The target was a YolD-like protein from Marininema, with the sequence: MSKTTYELVFDQRLQIRKPLLHVDYEELSLEEQEQFEWLCQEICAEIPPRIQELEAIYMKSFEVLYFAEDDATFFQLTTEMNELSCLIADLNVLFLHIEGKFIQTSVHA

The starting binder was a 115-residue nanobody (VHH), with the sequence: EVQLVESGGGLVQAGESLRLSCAASGSISSAEIMGWYRQPPGKQREGVAAIMNNGRLIYAESVKGRFAISKANAKNTVYLQMNSLRPEDTAVYYCKVLLGLVFYWGQGTQVTVSS

This is the structural model for those sequences.
């Protein structure tokens, strides 16, 4: 019988998994710390491609706006672009948080 | 508020070239997209070429390989180099800029290509 000391929680809005510790990092076994750090590295590796995908959609929206002929399309696209901008910003914040907090916790002098 | 003024239009023979300029009264360096539309006689206005702030270029299929769009941010100017002109390129050419999610249009410049 083992207790879960950490888990990955899927964020539906960002479409990315987020690490969650149920205990302090120092309470993890050495094997658990290594696995947790590896998972955090995997998540951080997945974030830049996700951002690039959203940026491509955002940039394509400018093309559609430029060639659009009606106000309804304009307002719908600008609303969607604002949400994309928020998603991209939140993914950047998540990347910096995971990288700074969990990947470099083992630094020694 | 930005004002756009096109220049460089005129009458040319088929196969010749023209370079259109669109001068802006203010900075367009942060414009999301800028480019050219045209209105052929008796037809609806159509997109010709555009340049995005990330450098991506967009061309109508009918002008690919013949027209080239560029910009000079220091001069607040966007250019359209039109090579190998054809009679069907005859139109009023308009500069259009999306800046701060507001569209700005020029008054247009006439391009006429004779056989």
């Amino acid at each position: 019988m083992s207790k879960t000391t950490y888990e990955l929680v899927f964020d539906q809005r960002l479409q990315i998994r987020k690490p969650l510790l149920h205990v302090d990092y120092e309470e993890l076994s050495l094997e658990e710390q290594e696995q947790f750090e590896w998972l955090c590295q995997e998540i951080c590796a997945e974030i830049p491609p996700r951002i690039q995908e959203l940026e491509a959609i955002y940039m394509k929206s400018f093309e559609v706006l430029y060639f659009a002929e009606d106000d309804a399309t304009f307002f719908q696209l600008t609303t969607e672009m604002n949400e994309l901008s928020c998603l991209i910003a939140d993914l950047n914040v998540l990347f910096l948080h995971i990288e700074g907090k969990f990947i470099q916790t083992s630094v020694h002098a | 508020e930005v004002q756009l003024v096109e220049s460089g239009g005129g009458l040319v023979q088929a196969g010749e070239s023209l370079r259109l300029s669109c001068a802006a009264s203010g900075s367009i360096s942060s414009a999301e997209i800028m480019g050219w539309y045209r209105q052929p006689p008796g037809k609806q206005r159509e997109g010709v070429a555009a340049i995005m702030n990330n450098g991506r270029l967009i061309y109508a299929e009918s002008v690919k390989g013949r027209f080239a769009i560029s910009k000079a941010n220091a001069k607040n100017t966007v250019y359209l180099q039109m090579n190998s002109l054809r009679p069907e390129d005859t139109a009023v050419y308009y500069c259009k800029v999306l800046l701060g999610l507001v569209f700005y249009w020029g008054q247009g410049t006439q391009v006429t290509v004779s056989s």

The site considered here was a mostly helical surface of the target. It combined aromatic residues (Tyr58, Phe62, Tyr66, Phe67, Phe74, Phe75) and other hydrophobic ones (Met59, Leu65, Ile88) with polar Thr78 and Ser85, acidic Glu55 and Glu63, and Glu69 in a loop. Numbering is sequential along each chain and follows no antibody scheme. All structures and outcomes were computed, not measured. Each trial was built on and compared with the reference, the best design up to that point, initially the starting nanobody.

In trial 1, the model suggested that N53S, R56P and I58M, all in the binder's CDR2 loop, left affinity lower than before. Together they shortened a polar side chain, replaced a positive charge with rigid proline and made a hydrophobic residue more flexible. Neither the starting design nor the variant could be placed reliably on the target, so no contact explained the decline.

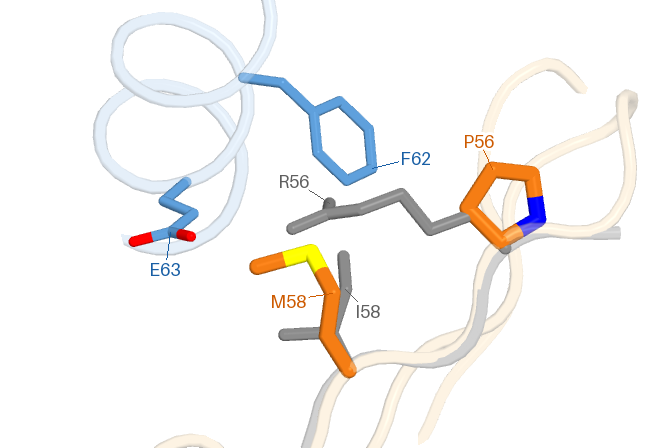
R56P and I58M near target Phe62 and Glu63, with the old binder laid onto the new pose; in close-ups, old side chains are gray, new ones orange and target residues blue. Throughout, dashed lines are the polar contacts of just the one model drawn; some don't hold up in repeat predictions, and the text doesn't count them.

Trial 2 made the CDR1 substitution E32R, and the computed verdict was destabilizing for binding. It reversed a negative charge, but the binding position remained uncertain. Added positive charge here brought no benefit, despite the glutamates on the target.

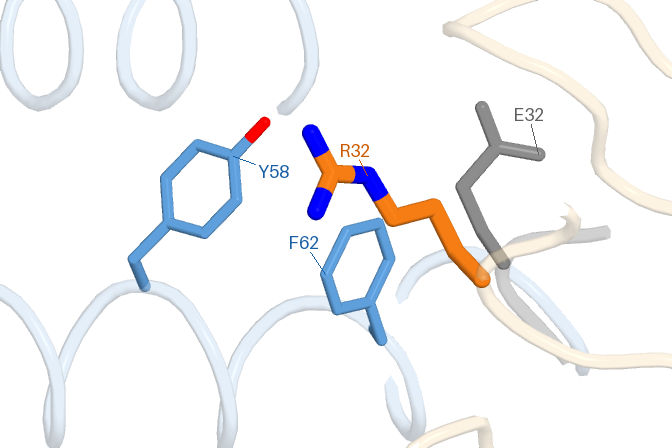
E32R, shown with target Tyr58 and Phe62.

Next to the reference, the trial 3 variant, carrying E32L, M52F and L101G, was predicted to bind worse. CDR1 traded an acid for a hydrophobic residue, CDR2 gained an aromatic ring and CDR3 lost a side chain. With no dependable pose, the cause was unresolved.

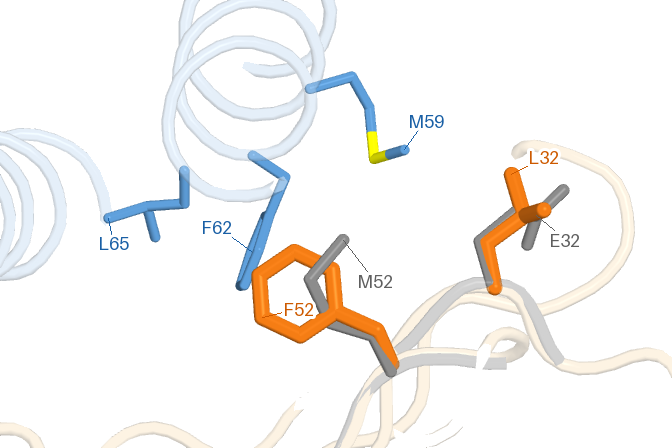
E32L and M52F near target Met59, Phe62 and Leu65, with the old binder laid onto the new pose.

For V97W in trial 4, the predicted binding outlook was about neutral. The much larger CDR3 side chain was tolerated, but it did not settle the nanobody on the target and was not kept.

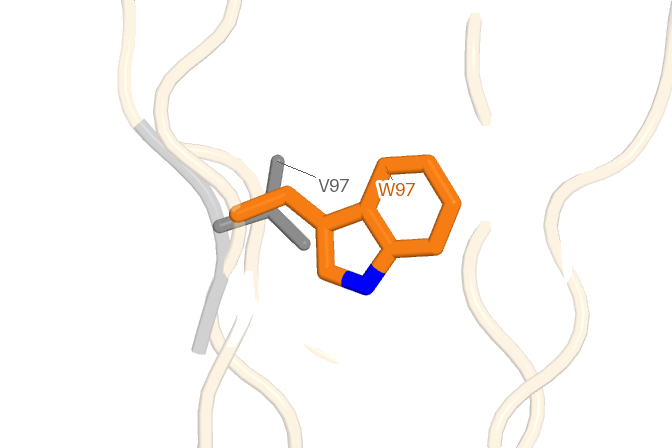
V97W, with no target residue close enough to be drawn.

In trial 5, the model suggested that G35R, V97L and L98W lowered affinity. All three added bulk, in CDR1 and CDR3, and the arginine put a charge where there had been no side chain. The complex was too uncertain to show which change mattered.

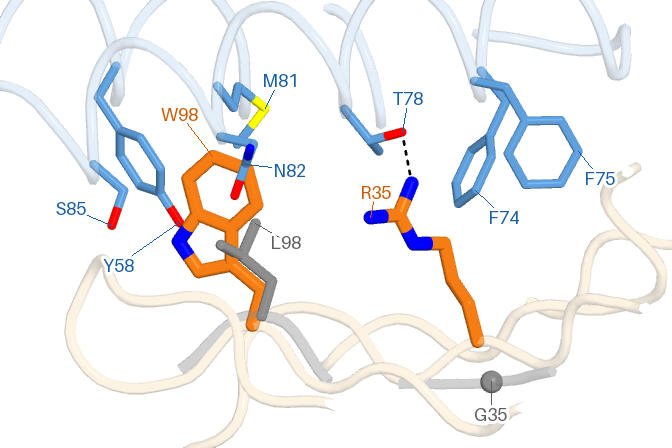
G35R and L98W with target residues including Tyr58, Phe74, Thr78 and Ser85, the old binder superposed on the new pose.

Trial 6 combined I33L, I58L and V97I, one in each CDR, and was computed to destabilize binding. These substitutions kept hydrophobic character while altering branching or size. No reliable contacts were available to interpret the result.

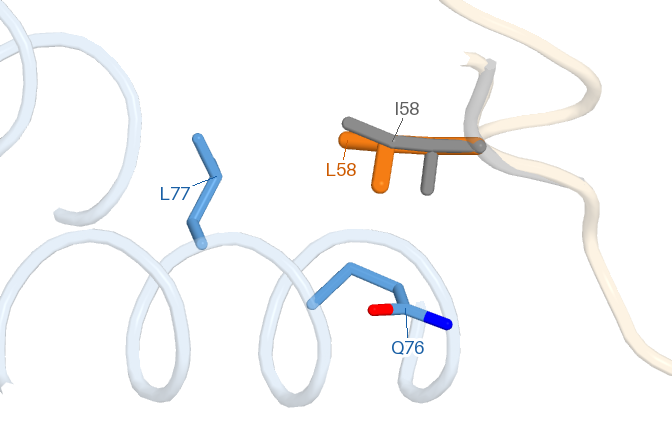
I58L near target Gln76 and Leu77, the old binder superposed on the new pose.

Compared with the reference, the R56I variant of trial 7 was expected to bind worse. A long, charged hydrogen-bond donor in CDR2 became a branched hydrocarbon, and the pose again stayed undefined. The starting design remained the reference.

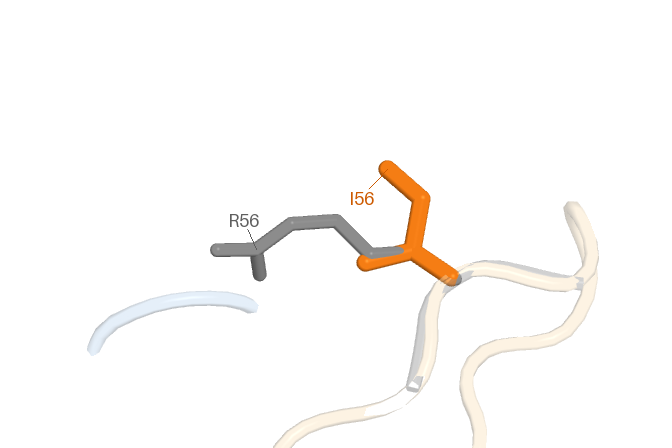
R56I, with the old binder laid onto the new pose and no target residue near enough to draw.

For M52S, N53I and N54D in trial 8, the predicted binding outlook was strongly positive. The nanobody now took a well-defined position, with CDR2 against the helical surface. Binder Ser52 hydrogen-bonded to target Tyr58 and lay against that ring and Phe62. Binder Asp54 also rested on target Tyr58, forming hydrogen bonds to it and to Ser85, while binder Ile53 made no persistent contact.

The small serine plausibly let the loop approach the aromatic rings, and the aspartate offered good acceptors for the target's hydroxyl groups. This trial alone could not divide the credit. All three substitutions were carried into the new reference.

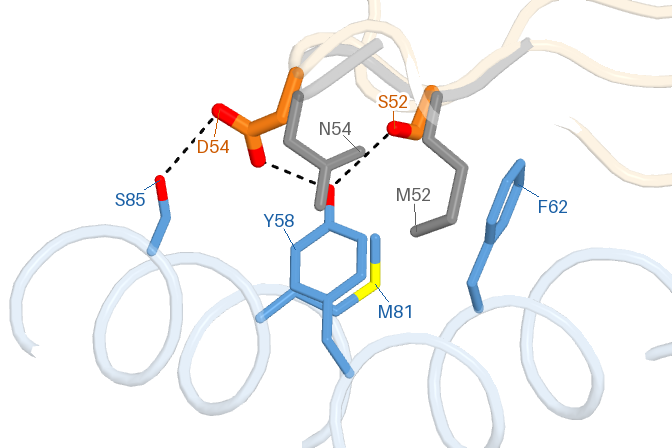
M52S and N54D with target Tyr58, Phe62, Met81 and Ser85, the old binder laid onto the new pose.

In trial 9, the model suggested that S52R left affinity lower than before. The serine's contacts with target Tyr58 and Phe62 disappeared, and the nanobody adopted a different pose. There, binder Arg52 hydrogen-bonded to the backbone of target Tyr66 and Ala68 and leaned on Phe74. Arginine was probably too large for the space serine had occupied, and its new contacts apparently did not compensate.

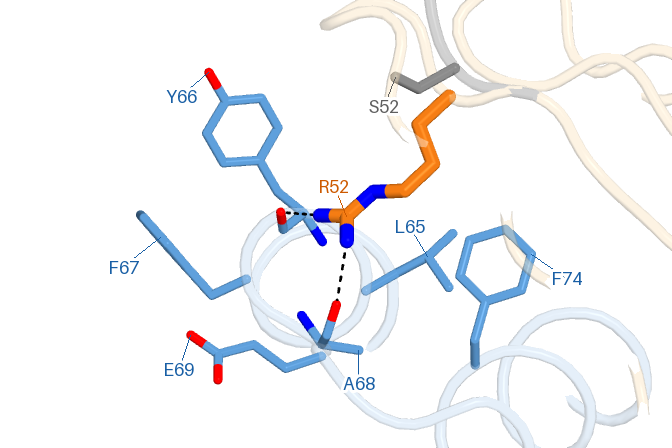
S52R with target residues including Tyr66, Ala68 and Phe74, the old binder laid onto the new pose.

Trial 10 introduced R56K, and the computed verdict was strongly destabilizing. In the reference, binder Arg56 formed a salt bridge with target Glu55 and lay across Tyr58, Met59 and Phe62. With lysine, no reliable pose remained. Because the charge was conserved, the result suggested that arginine's flat guanidinium group mattered, for its packing surface or its hydrogen-bonding geometry.

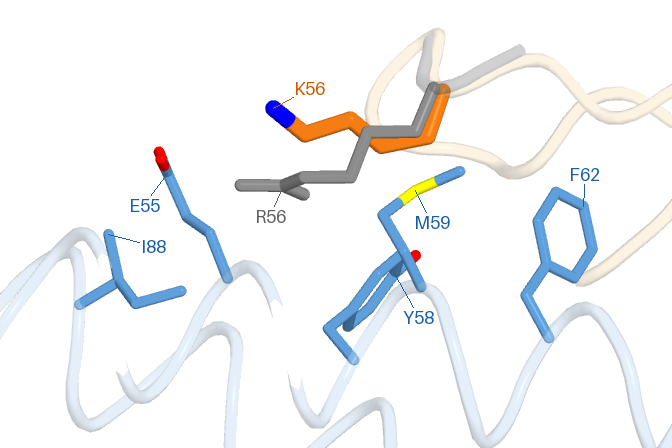
R56K with target Glu55, Tyr58, Met59, Phe62 and Ile88.

Next to the reference, the S52A, R56D and I58M variant of trial 11 was predicted to bind worse. The pose shifted, and binder Ala52, lacking the hydroxyl that had engaged target Tyr58, only grazed Glu63. Binder Asp56 paired with target Lys60 in place of the earlier bridge to Glu55, but sat near the like charge of Glu63. Binder Met58 contacted target Glu63 and Phe67, where isoleucine had contacted Phe62 and Glu63. Contacts around CDR1 also rearranged, with binder Ile33 leaving target Leu65 and gaining Glu63, so no single cause could be assigned.

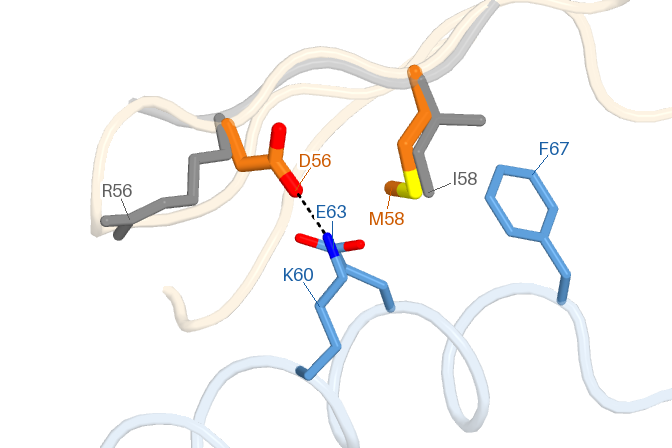
R56D and I58M with target Lys60, Glu63 and Phe67, the old binder superposed on the new pose.

For R56Y in trial 12, the predicted binding outlook was positive. Binder Tyr56 replaced the salt bridge to target Glu55 with a hydrogen bond and added packing against that residue, while preserving the contacts with Tyr58, Met59 and Phe62. Positive charge was therefore dispensable. A rigid ring with a polar tip seemed to suit this hydrophobic patch with its acidic edge, and the variant became the reference.

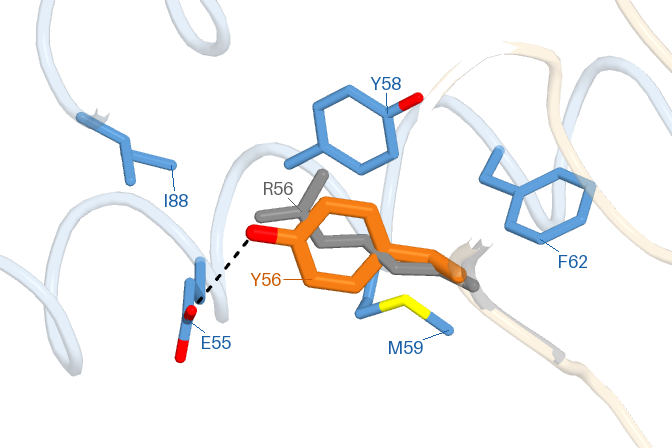
R56Y with target Glu55, Tyr58, Met59, Phe62 and Ile88.

In trial 13, the model suggested that I53N, Y56R and I58M left affinity far lower. The substitutions removed the binder's Tyr56 ring and its Ile58, which had rested on target Phe62, Glu63 and Tyr66, and the pose became uncertain. Y56R alone would have restored the well-placed design of trial 8, so I53N, I58M or both presumably contributed. A role for binder Ile53 in shaping the loop could not be excluded, although it had no stable target contact.

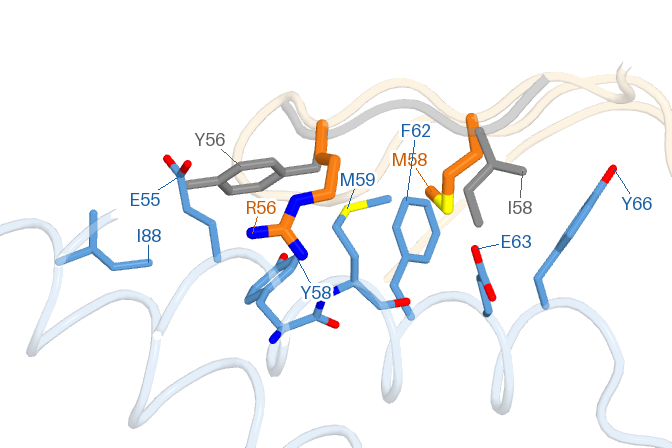
Y56R and I58M with target residues including Glu55, Tyr58, Phe62 and Tyr66, the variant laid onto the earlier pose.

Trial 14 made the single reversion D54N, which was computed to be strongly destabilizing for binding. Binder Asn54 still hydrogen-bonded to target Tyr58 and Ser85, but no longer packed against the tyrosine, and binder Glu32 lost contact with target Thr78. These modest differences did not fully explain so large a drop. A charged carboxylate may have accepted stronger hydrogen bonds than the similarly sized amide. The comparison did isolate Asp54 as an important part of the trial 8 gain.

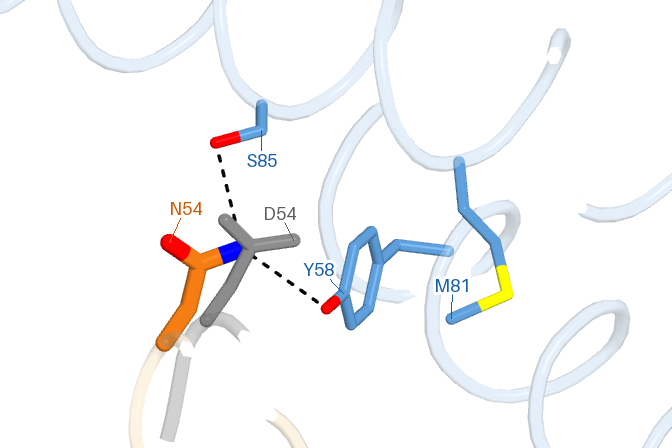
D54N with target Tyr58, Met81 and Ser85.

Compared with the reference, the S52T, Y56S and L98W variant of trial 15 was expected to bind far worse. It could not be positioned with confidence. Threonine added a methyl group where binder Ser52 had met target Tyr58 and Phe62, serine removed the ring at binder position 56, and tryptophan enlarged a CDR3 residue that had touched target Leu65 and Phe74. Crowding and lost packing were both plausible, but could not be separated.

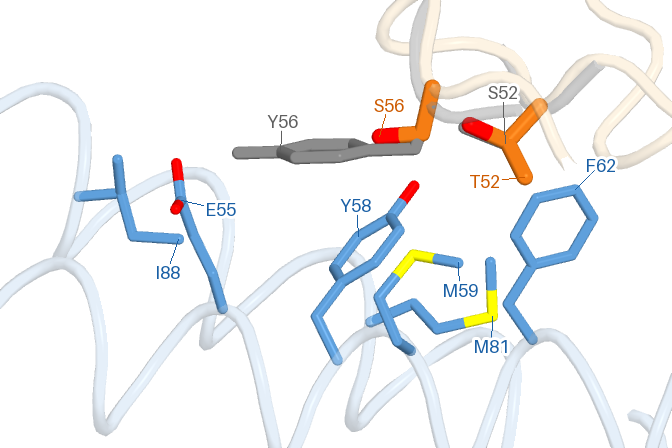
S52T and Y56S with target residues including Glu55, Tyr58, Met59 and Phe62, the variant laid onto the earlier pose.

For Y56L in trial 16, the predicted binding outlook was strongly negative. Leucine could reproduce neither the tyrosine's hydrogen bond to target Glu55 nor its flat face against Tyr58, Met59 and Phe62, and the defined pose was lost. Alongside the lysine result, this suggested that neither hydrophobicity nor charge sufficed here. Tyrosine and arginine shared a planar group and the ability to donate a hydrogen bond far from the backbone.

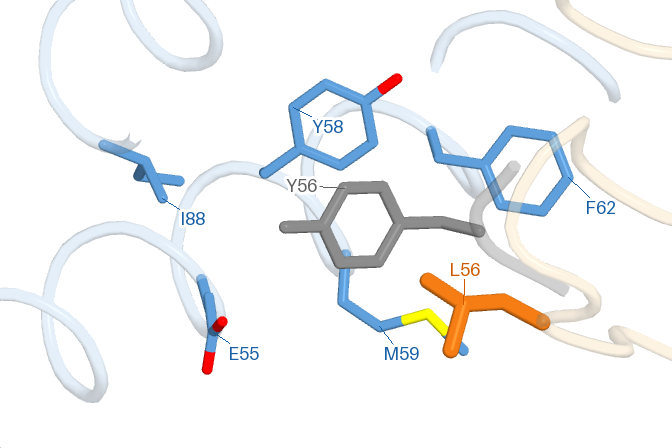
Y56L with target Glu55, Tyr58, Met59, Phe62 and Ile88.

In trial 17, the model suggested that F103W in CDR3 left affinity higher than before. Binder Phe103 had contacted target Phe74, whereas Trp103 reached both Phe74 and Tyr66. Elsewhere, binder Tyr37 gained packing and a hydrogen bond with target Glu69, and binder Ile58 reached target Phe67. Binder Glu32 and Leu101 lost contact with target Thr78 and Phe75, respectively. The larger indole probably helped by spanning the target's aromatic residues and adjusting the fit nearby. This variant became the reference.

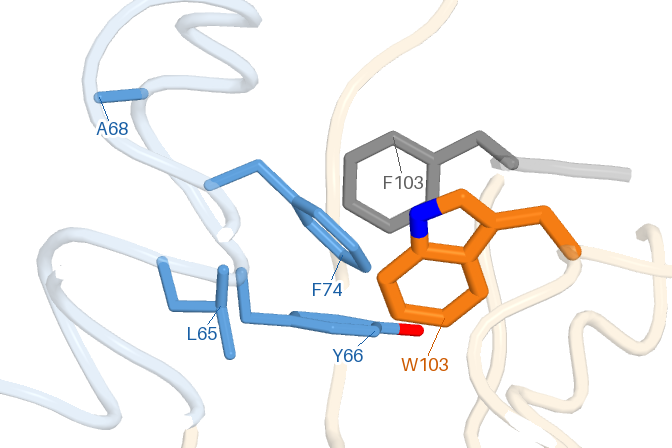
F103W with target Leu65, Tyr66, Ala68 and Phe74.

Trial 18 introduced Y59V in CDR2, and the computed verdict was roughly neutral. Both tyrosine and valine only brushed target Phe67, consistent with a peripheral position. Target Tyr66 exchanged a hydrogen bond to the backbone of binder Ala49 for bonds to the backbone of binder Gly35 and Lys96, and also packed against that lysine, without evident net benefit. The substitution was not retained.

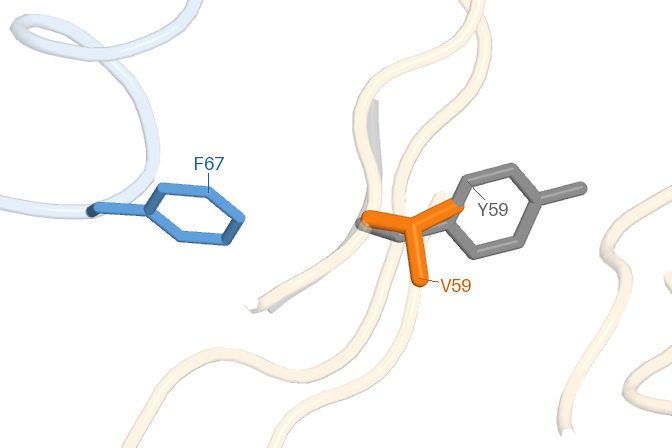
Y59V with target Phe67.

Next to the reference, the S52A, Y56D and I58M variant of trial 19 was predicted to bind far worse. No trustworthy pose remained. Alanine removed the hydroxyl that had bonded to target Tyr58, and aspartate replaced a well-packed ring with a short acid that target Glu55 might repel. Methionine altered the side chain lying against target Phe62, Glu63, Tyr66 and Phe67. As in trial 11, their individual effects were unresolved.

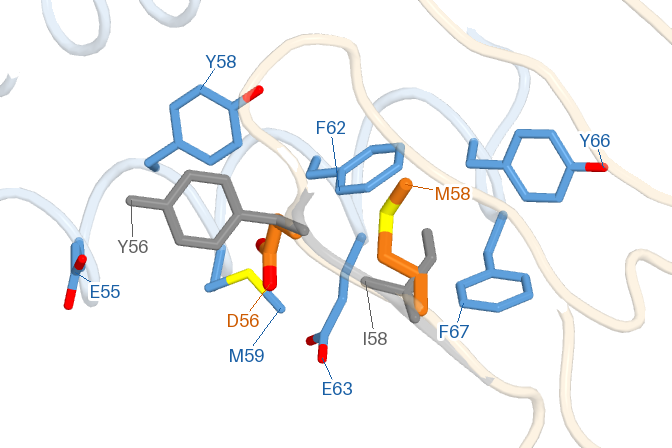
Y56D and I58M with target residues including Glu55, Phe62, Tyr66 and Phe67, the variant laid onto the earlier pose.

The best design overall was that of trial 17, carrying M52S, N53I, N54D, R56Y and F103W. It had a confidently modelled interface and was predicted to bind far better than the starting nanobody.

Its sequence was: EVQLVESGGGLVQAGESLRLSCAASGSISSAEIMGWYRQPPGKQREGVAAISIDGYLIYAESVKGRFAISKANAKNTVYLQMNSLRPEDTAVYYCKVLLGLVWYWGQGTQVTVSS

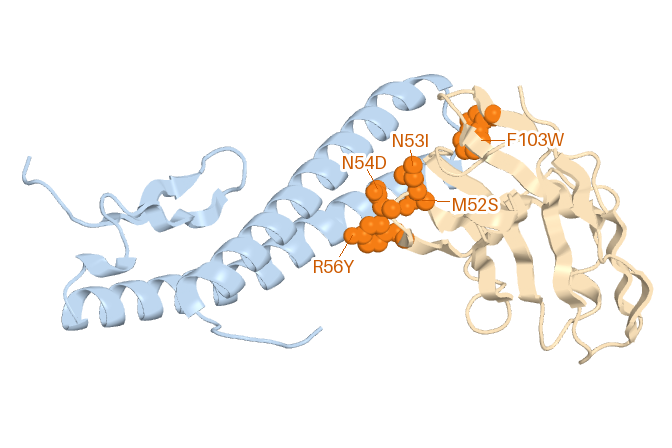
The whole final complex, with the target pale blue, the binder pale orange and the side chains that differ from the start as orange spheres.

Overall, the predictions favored a binder that covered the target's aromatic surface and hydrogen-bonded to the polar groups within and around it. In CDR2, this meant a small serine at position 52 against target Tyr58 and Phe62, aspartate rather than asparagine at 54 for the hydroxyls of target Tyr58 and Ser85, and a flat hydrogen-bond donor at 56, preferably tyrosine, reaching target Glu55. Binder Ile58 supplied hydrophobic packing, although it and Ile53 were never varied alone. In CDR3, tryptophan was favored at 103, spanning target Tyr66 and Phe74, with binder Leu98 and Leu101 also covering Phe74.

Unchanged residues completed the modelled interface. Binder Ile33 and Ala50 lay against target Phe62 and Tyr66, and the binder backbone at Trp36 and Ala49 hydrogen-bonded to that tyrosine. Binder Tyr37 and Lys96 held target Glu69 through a hydrogen bond and a salt bridge, respectively. The predictions argued against a bulky arginine at binder position 52, a neutral amide at 54, and lysine or aliphatic side chains at 56. Combinations placing a short polar residue at 56 or methionine at 58 were also disfavored. Even conservative CDR2 substitutions could be costly, since preserving only charge or only size did not preserve predicted binding.